The target was a protein adenylyltransferase from Gammaproteobacteria.

Target sequence: MSRYVVSGSEGEYQPGSENKVLGNLIGITDPAEINIAETELLEALYMQVFDDFPEALTFQTICRWHRAWLGNVYRWAGQYRTVDMSKPNIRFASPIQIQRLTKEFEEQYLSHFAELPEVGDEQLVTFLAETHVEFILIHPFREGNGRISRLLLDVMAVKAGAQPLDYSLWNEHKEYYFKAIQAGQGHDYQFVERLVRDVLEAQ

Starting minibinder sequence: MSSVEKVRELYRRRKPEKLEELIESFERRLSAILRELEEIEAEDEEEREEIEARLLRELENWSGIAAAALSQLAQVEESAARE

Co-folded model of the target and the binder:
Amino acid sequence: MSRYVVSGSEGEYQPGSENKVLGNLIGITDPAEINIAETELLEALYMQVFDDFPEALTFQTICRWHRAWLGNVYRWAGQYRTVDMSKPNIRFASPIQIQRLTKEFEEQYLSHFAELPEVGDEQLVTFLAETHVEFILIHPFREGNGRISRLLLDVMAVKAGAQPLDYSLWNEHKEYYFKAIQAGQGHDYQFVERLVRDVLEAQ
Amino acid sequence: MSSVEKVRELYRRRKPEKLEELIESFERRLSAILRELEEIEAEDEEEREEIEARLLRELENWSGIAAAALSQLAQVEESAARE
Repeated sequence: MSRYVVSGSEGEYQPGSENKVLGNLIGITDPAEINIAETELLEALYMQVFDDFPEALTFQTICRWHRAWLGNVYRWAGQYRTVDMSKPNIRFASPIQIQRLTKEFEEQYLSHFAELPEVGDEQLVTFLAETHVEFILIHPFREGNGRISRLLLDVMAVKAGAQPLDYSLWNEHKEYYFKAIQAGQGHDYQFVERLVRDVLEAQ
Repeated sequence: MSSVEKVRELYRRRKPEKLEELIESFERRLSAILRELEEIEAEDEEEREEIEARLLRELENWSGIAAAALSQLAQVEESAARE
């Protein structure tokens, strides 16, 4: 039987891709081609989001962004993952906890979106840093969490009157970035705050 | 100009070549899908229907991607005309 299983197949690879490309809705087997598609569709999503800029944020807003971005590419787009995921020294939320954690994230961070124009510079640094860390640790989707987290930060920064962030500084210091996220697992946000401050001051 | 409008302008000034390349890729994929639909190799009717359904789903999803790219291209061209 060569039929794809619909339920829980988030870890399956695209046939013909040599296990290099996740199963997808458009038959792409080449890693370079799928990366081009994801990148161009992300730019389209950015344009859509800023053309109809949100007045409020919920976690469902983030899910709709993920679905709008990847809904024609992956069956699981816009849905919480059902598989465990981790990186060295970083443990992401268990799938069974994601529903609860996303509701808590919404209450603690997303609900303050309308207030962002009124916060001071250091309050904004702290808010963006905590928001970023907690989103990354939830890691709600099968793929694209980093890119969606940056869209979220850009939307919040712009709401606060700043410019979209230039993440090249973070990309130049990837080892520091991952260690900063690791510190955030223990609620020590000072290192991510440094990263956020750097990109805000670079404006 | 508001921060939101600055972002809108940045994306609308992007050069259309990448969007055009994406559309051309979709056209090639559509052609490939149509050829496969004409020459389905299957052992029985159930397998043939499964292959056909997959190819039609790929076509539908590629069409959605192409529509989004064309819409973005139209917005880029419209912004350039206003300058």

All structures and effects on binding were computed, and none was measured.

The first mutant carried R12Y, in helix 1 of the binder, where Arg12 formed a salt bridge with target Asp51. R12Y was a large predicted loss for binding relative to the starting design, which remained the reference. The mutant could not be placed reliably on the target, plausibly because a neutral tyrosine could not replace the charge pairing with the aspartate.

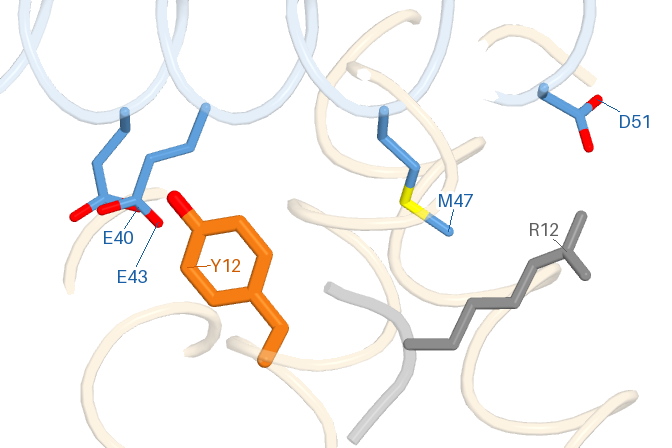
R12Y overlaid on the reference pose near target Glu40, Glu43, Met47 and Asp51, with the old side chain gray, the new one orange and target residues blue. These views use one predicted model apiece and draw its polar contacts as dashes; the description keeps to bonds found in a majority of the models.

A69Y altered a helix 3 alanine that had no steady contact with the target. Tighter binding was computed for A69Y, and this mutant became the reference for subsequent mutations. Tyr69 packed against target Glu40 and Leu41, and a close approach of like charges between binder Arg57 and target Arg75 disappeared. The ring probably covered surface that a methyl group could not reach.

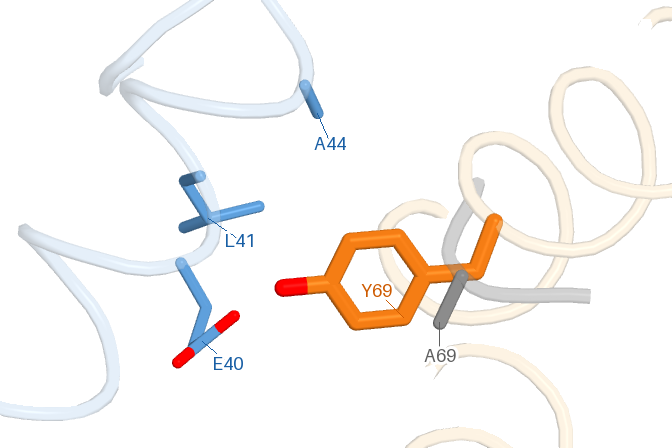
A69Y with target Glu40, Leu41 and Ala44.

R8Y+Y69W replaced Arg8 in helix 1, which hydrogen-bonded to the backbone of target Phe50, and Tyr69, which lay against target Glu40 and Leu41. The prediction placed this mutant far below the reference. No dependable binding arrangement emerged. Loss of the arginine's hydrogen bond or a poor fit of the larger indole could have been responsible, but the two were not separated.

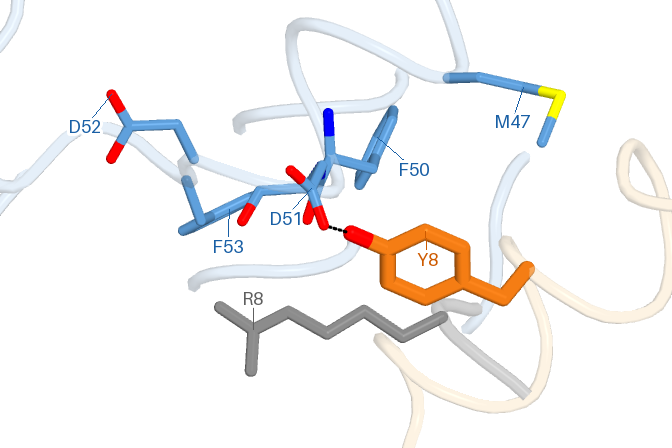
R8Y with target Met47, Phe50, Asp51, Asp52 and Phe53.

V4A shortened a helix 1 valine that rested on target Phe53 and Val158. The sequence containing V4A was predicted to bind about as tightly as the reference and was not carried forward. Ala4 only grazed target Phe50, suggesting that the valine's hydrophobic contacts contributed little.

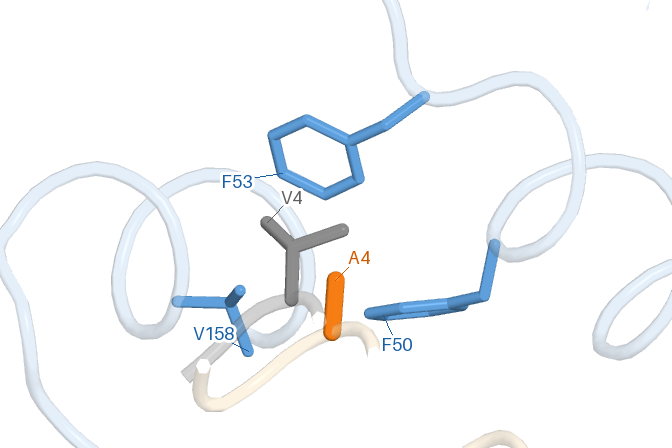
V4A with target Phe50, Phe53 and Val158.

N61D changed Asn61 in helix 3, which packed against target Leu25 and Asn72. In the model, N61D made for a much worse binder, with no well-defined position on the target. Aspartate has nearly the shape of asparagine, so the likely cause was the added negative charge or the loss of the amide's hydrogen-bond donor.

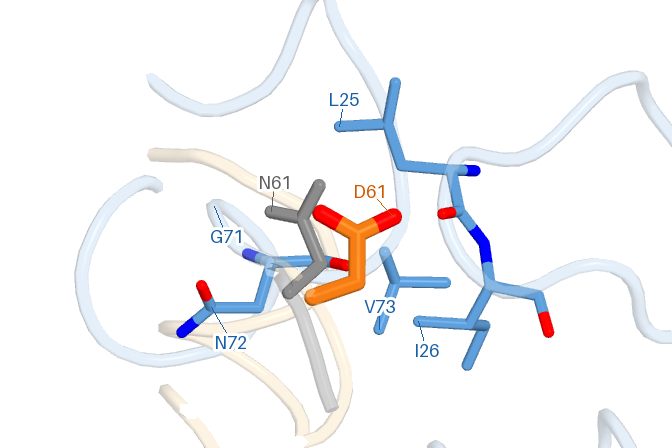
N61D overlaid on the reference pose near target Leu25, Ile26, Gly71, Asn72 and Val73.

S3D lay near the start of helix 1, where Ser3 contacted target Val158 and hydrogen-bonded to the target backbone at Gly161 and Ala162. Predicted affinity following S3D turned out essentially unchanged, and the reference was kept. Asp3 made only marginal contact with the same three residues, so the serine's hydrogen bonds appeared dispensable.

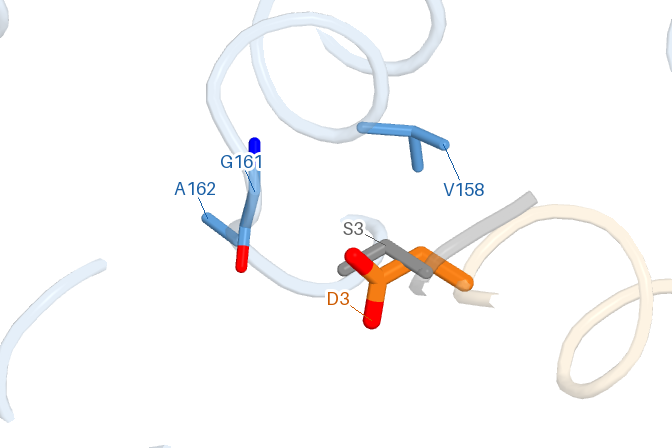
S3D with target Val158, Gly161 and Ala162.

V7T+N61A changed Val7 in helix 1, which packed against target Phe50 and Pro164, together with Asn61, the neighbour of target Leu25 and Asn72. The pair was predicted to be roughly binding-neutral and was not adopted. Thr7 kept both of the valine's contacts and added target Val158, whereas Ala61 retained only Leu25, and binder Tyr69 lost its packing against target Glu40. Threonine, branched like valine, apparently fitted the same site, although opposing effects of the two mutations could have cancelled.

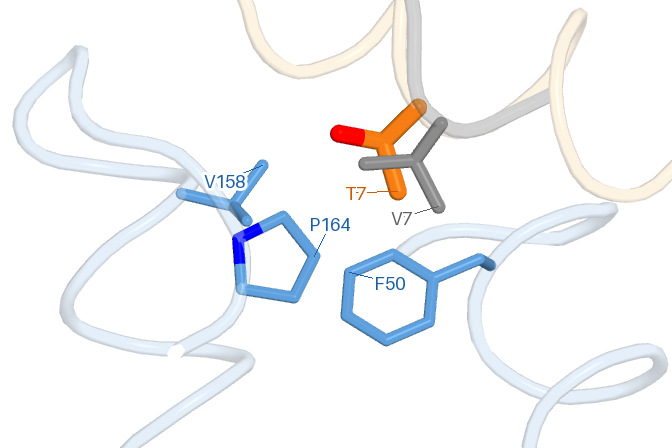
V7T with target Phe50, Val158 and Pro164.

Y11F+R14H altered Tyr11 in helix 1, which lay against target Tyr46 and Met47, and Arg14 in the following loop, which packed against target Glu43 and formed a salt bridge with it. Much weaker binding was computed for this mutant, and its placement was uncertain. Histidine, shorter and mostly uncharged, was unlikely to sustain the salt bridge, but removal of the tyrosine hydroxyl may also have mattered.

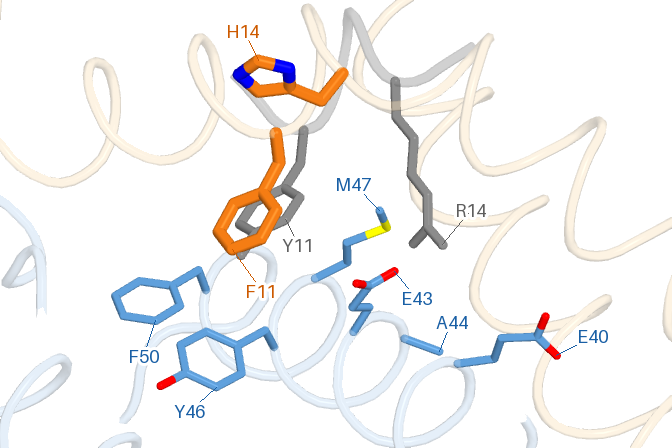
Y11F+R14H with target Glu40, Glu43, Ala44, Tyr46, Met47 and Phe50.

N61A was then made alone, removing the amide side chain that contacted target Leu25 and Asn72. The calculation put N61A far below the reference and yielded no trustworthy complex. Alanine probably left this site underfilled. Because V7T+N61A had been neutral, Thr7 appeared to compensate, although the contacts did not explain how it could do so from another helix.

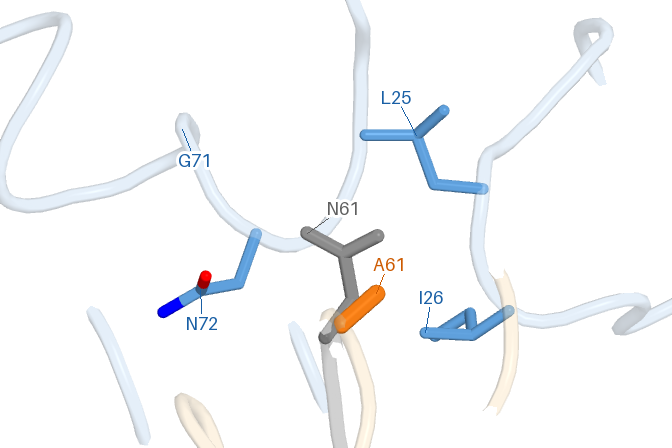
N61A with target Leu25, Ile26, Gly71 and Asn72.

Y11I+V76F replaced Tyr11, which contacted target Tyr46 and Met47, and Val76 in helix 3, which had no consistent partner on the target. The sequence containing both was predicted to bind far more loosely, without settling into a clear orientation. Branched isoleucine may have been a poor substitute for the flat ring, or Phe76 may have added obstructive bulk; neither mutation was tested alone.

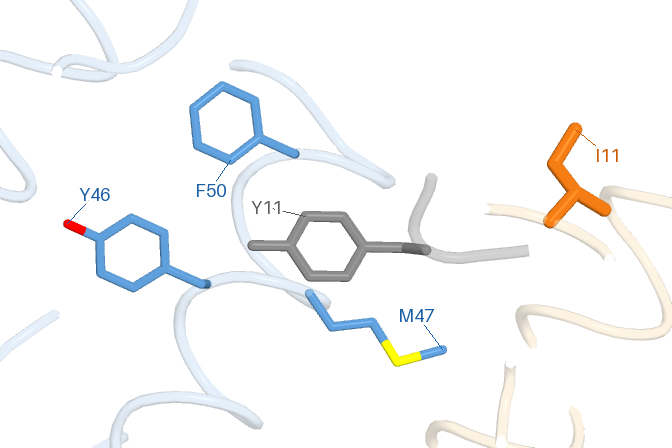
Y11I overlaid on the reference pose near target Tyr46, Met47 and Phe50.

E58H+N61I changed successive turns of helix 3, where Glu58 rested on target Ile26 and Gly27, and Asn61 on target Leu25 and Asn72. Together they made for a much worse predicted binder, whose contacts could not be assigned with confidence. Histidine may have fitted poorly against the target loop, or isoleucine, which branches next to the backbone, may have had the wrong shape for position 61.

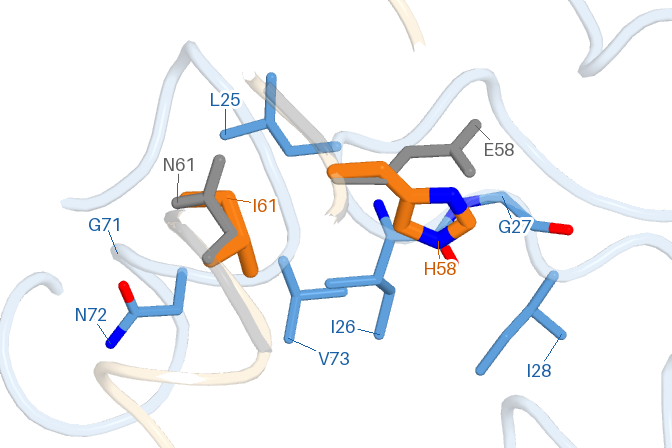
E58H+N61I overlaid on the reference pose near target Leu25, Ile26, Gly27, Ile28, Gly71, Asn72 and Val73.

Q75H replaced a helix 3 glutamine that only brushed target Met47 and Asp51 in the reference. Modelled affinity following Q75H was about the same, and Gln75 was retained. His75 packed against Met47, but this firmer contact seemingly added little.

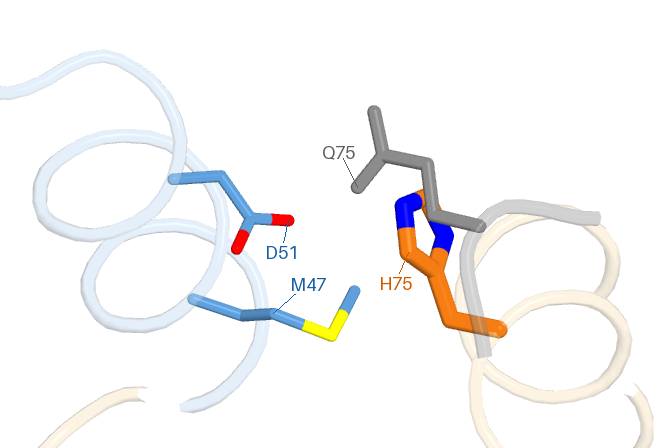
Q75H with target Met47 and Asp51.

N61H put an imidazole in place of the binder amide beside target Leu25 and Asn72. N61H was a large computed loss for binding, and no reliable interface was obtained. The rigid, polar ring may have been hard to accommodate where asparagine had fitted.

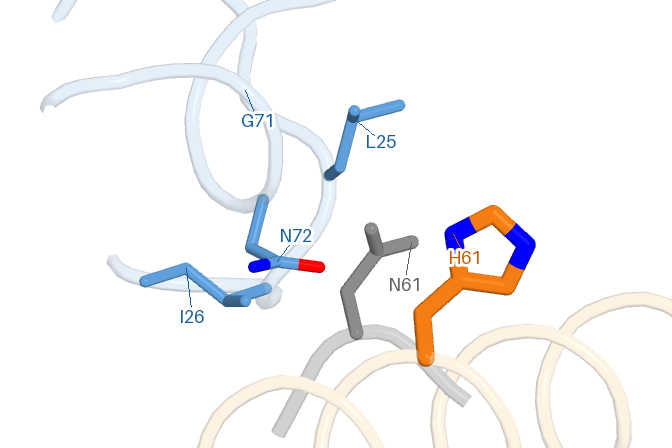
N61H overlaid on the reference pose near target Leu25, Ile26, Gly71 and Asn72.

Y69R exchanged the binder tyrosine lying on target Glu40 and Leu41 for a positively charged residue. Far weaker binding was computed for Y69R, and the bound arrangement was left unresolved. Although arginine could in principle pair with Glu40, the result suggested that the packing supplied by tyrosine mattered more here than complementary charge.

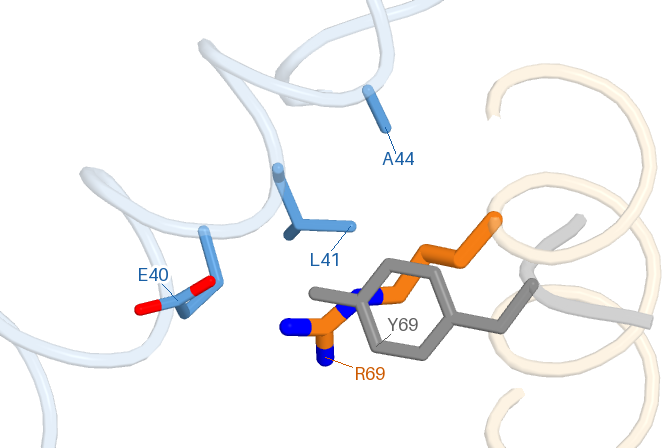
Y69R with target Glu40, Leu41 and Ala44.

V7L+R8W changed adjacent helix 1 residues: Val7, which contacted target Phe50 and Pro164, and Arg8, which hydrogen-bonded to the Phe50 backbone. The prediction ranked this mutant below the reference. Leu7 kept Phe50 but lost Pro164, while Trp8 gave up the hydrogen bond and lay against target Met47. Either lost contact could have contributed, and the extra hydrophobic bulk evidently did not make up the difference.

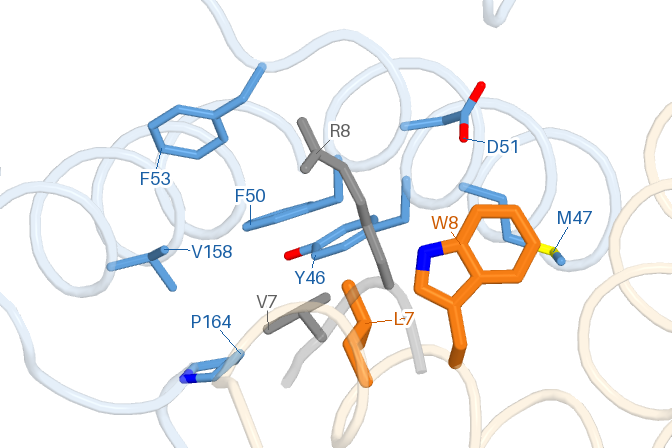
V7L+R8W with target Tyr46, Met47, Phe50, Asp51, Phe53, Val158 and Pro164.

S3G removed the binder side chain that touched target Val158 and hydrogen-bonded to the backbone of target Gly161 and Ala162. The sequence containing S3G was expected to bind with similar tightness, and the reference stood. Gly3 made only slight contact with target Val158, Ala162, Gln163 and Pro164, while binder Met1 gained a backbone hydrogen bond to Gln163. As with S3D, the serine seemed unnecessary.

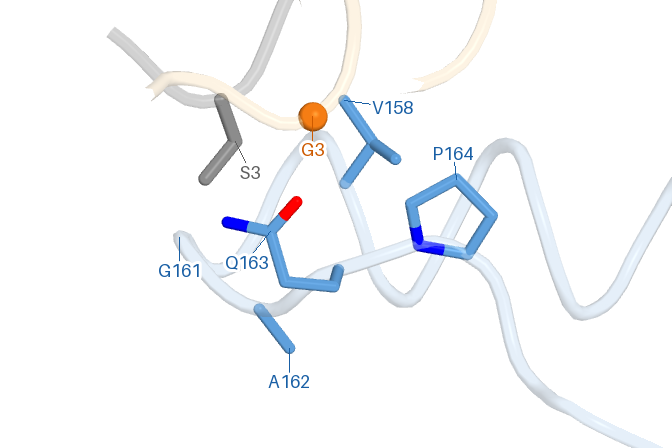
S3G with target Val158, Gly161, Ala162, Gln163 and Pro164.

K6E+N61M reversed the charge of Lys6 in helix 1, which had no stable target contact, and replaced Asn61 beside target Leu25 and Asn72. The pair made for a much better predicted binder, which became the reference. Glu6 hydrogen-bonded to target Gln163, and Met61 packed against target Ala37, Leu41 and Asn72. The binder also shifted: its Phe26, Arg54 and Glu60 gained contacts with target Glu40, Ile26 and Asn72, respectively. In exchange, binder Tyr11 left target Tyr46, binder Leu22 left target Glu40, and binder Trp62 lost its hydrogen bond to the backbone of target Ile26. Long, flexible methionine plausibly reached a hydrophobic patch that aspartate, alanine, isoleucine and histidine could not exploit. Neither mutation was made alone, however, so the gain could not be assigned to either.

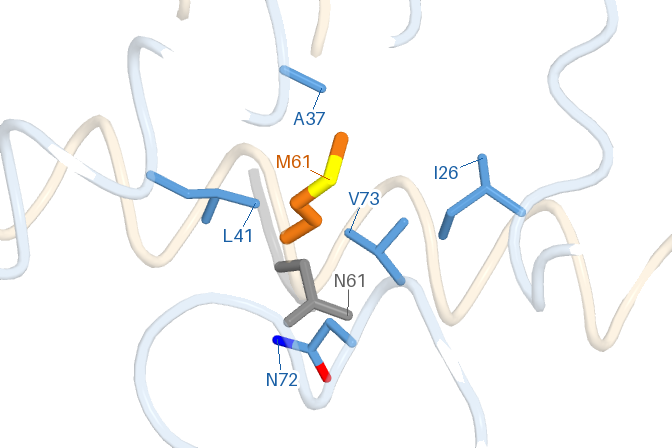
N61M, with the previous binder overlaid on the new pose, near target Ile26, Ala37, Leu41, Asn72 and Val73.

The best design overall was K6E+N61M+A69Y, which had a confidently modelled interface and was predicted to bind far better than the starting design.

Final sequence: MSSVEEVRELYRRRKPEKLEELIESFERRLSAILRELEEIEAEDEEEREEIEARLLRELEMWSGIAAAYLSQLAQVEESAARE

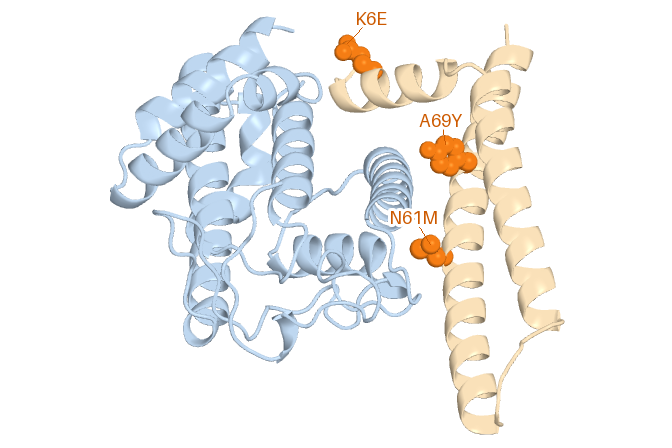
The final complex, with the target pale blue, the binder pale orange and side chains that differ from the start as orange spheres.

Taken together, the predictions favored a binder whose helix 3 covered the nonpolar parts of the target helix bearing Ala37, Leu41, Ala44 and Met47. Tyrosine at binder position 69 was the only gain over a reference traced to a single mutation; in the final model it hydrogen-bonded to target Glu40 and packed against target Glu43 and Met47. At binder position 61, the favored side chain was the unbranched, hydrophobic methionine, accompanied by Glu6 as a hydrogen-bond partner for target Gln163. In helix 1, the predictions supported a small branched residue at position 7 against target Phe50 and Pro164, and retention of Tyr11 against target Met47. They also favored keeping binder Arg8, Arg12 and Arg14 along the target's acidic stretch from Glu43 to Asp51, although the evidence for positions 8, 11 and 14 came only from double mutants, and Arg12 had no steady contact in the final model.

Binder positions 3, 4 and 75 tolerated the substitutions tried, without predicted benefit. The predictions disfavored tyrosine at binder position 12, arginine at 69, and aspartate, histidine or alanine introduced alone at 61, as well as both combinations that put an aromatic ring in place of Arg8.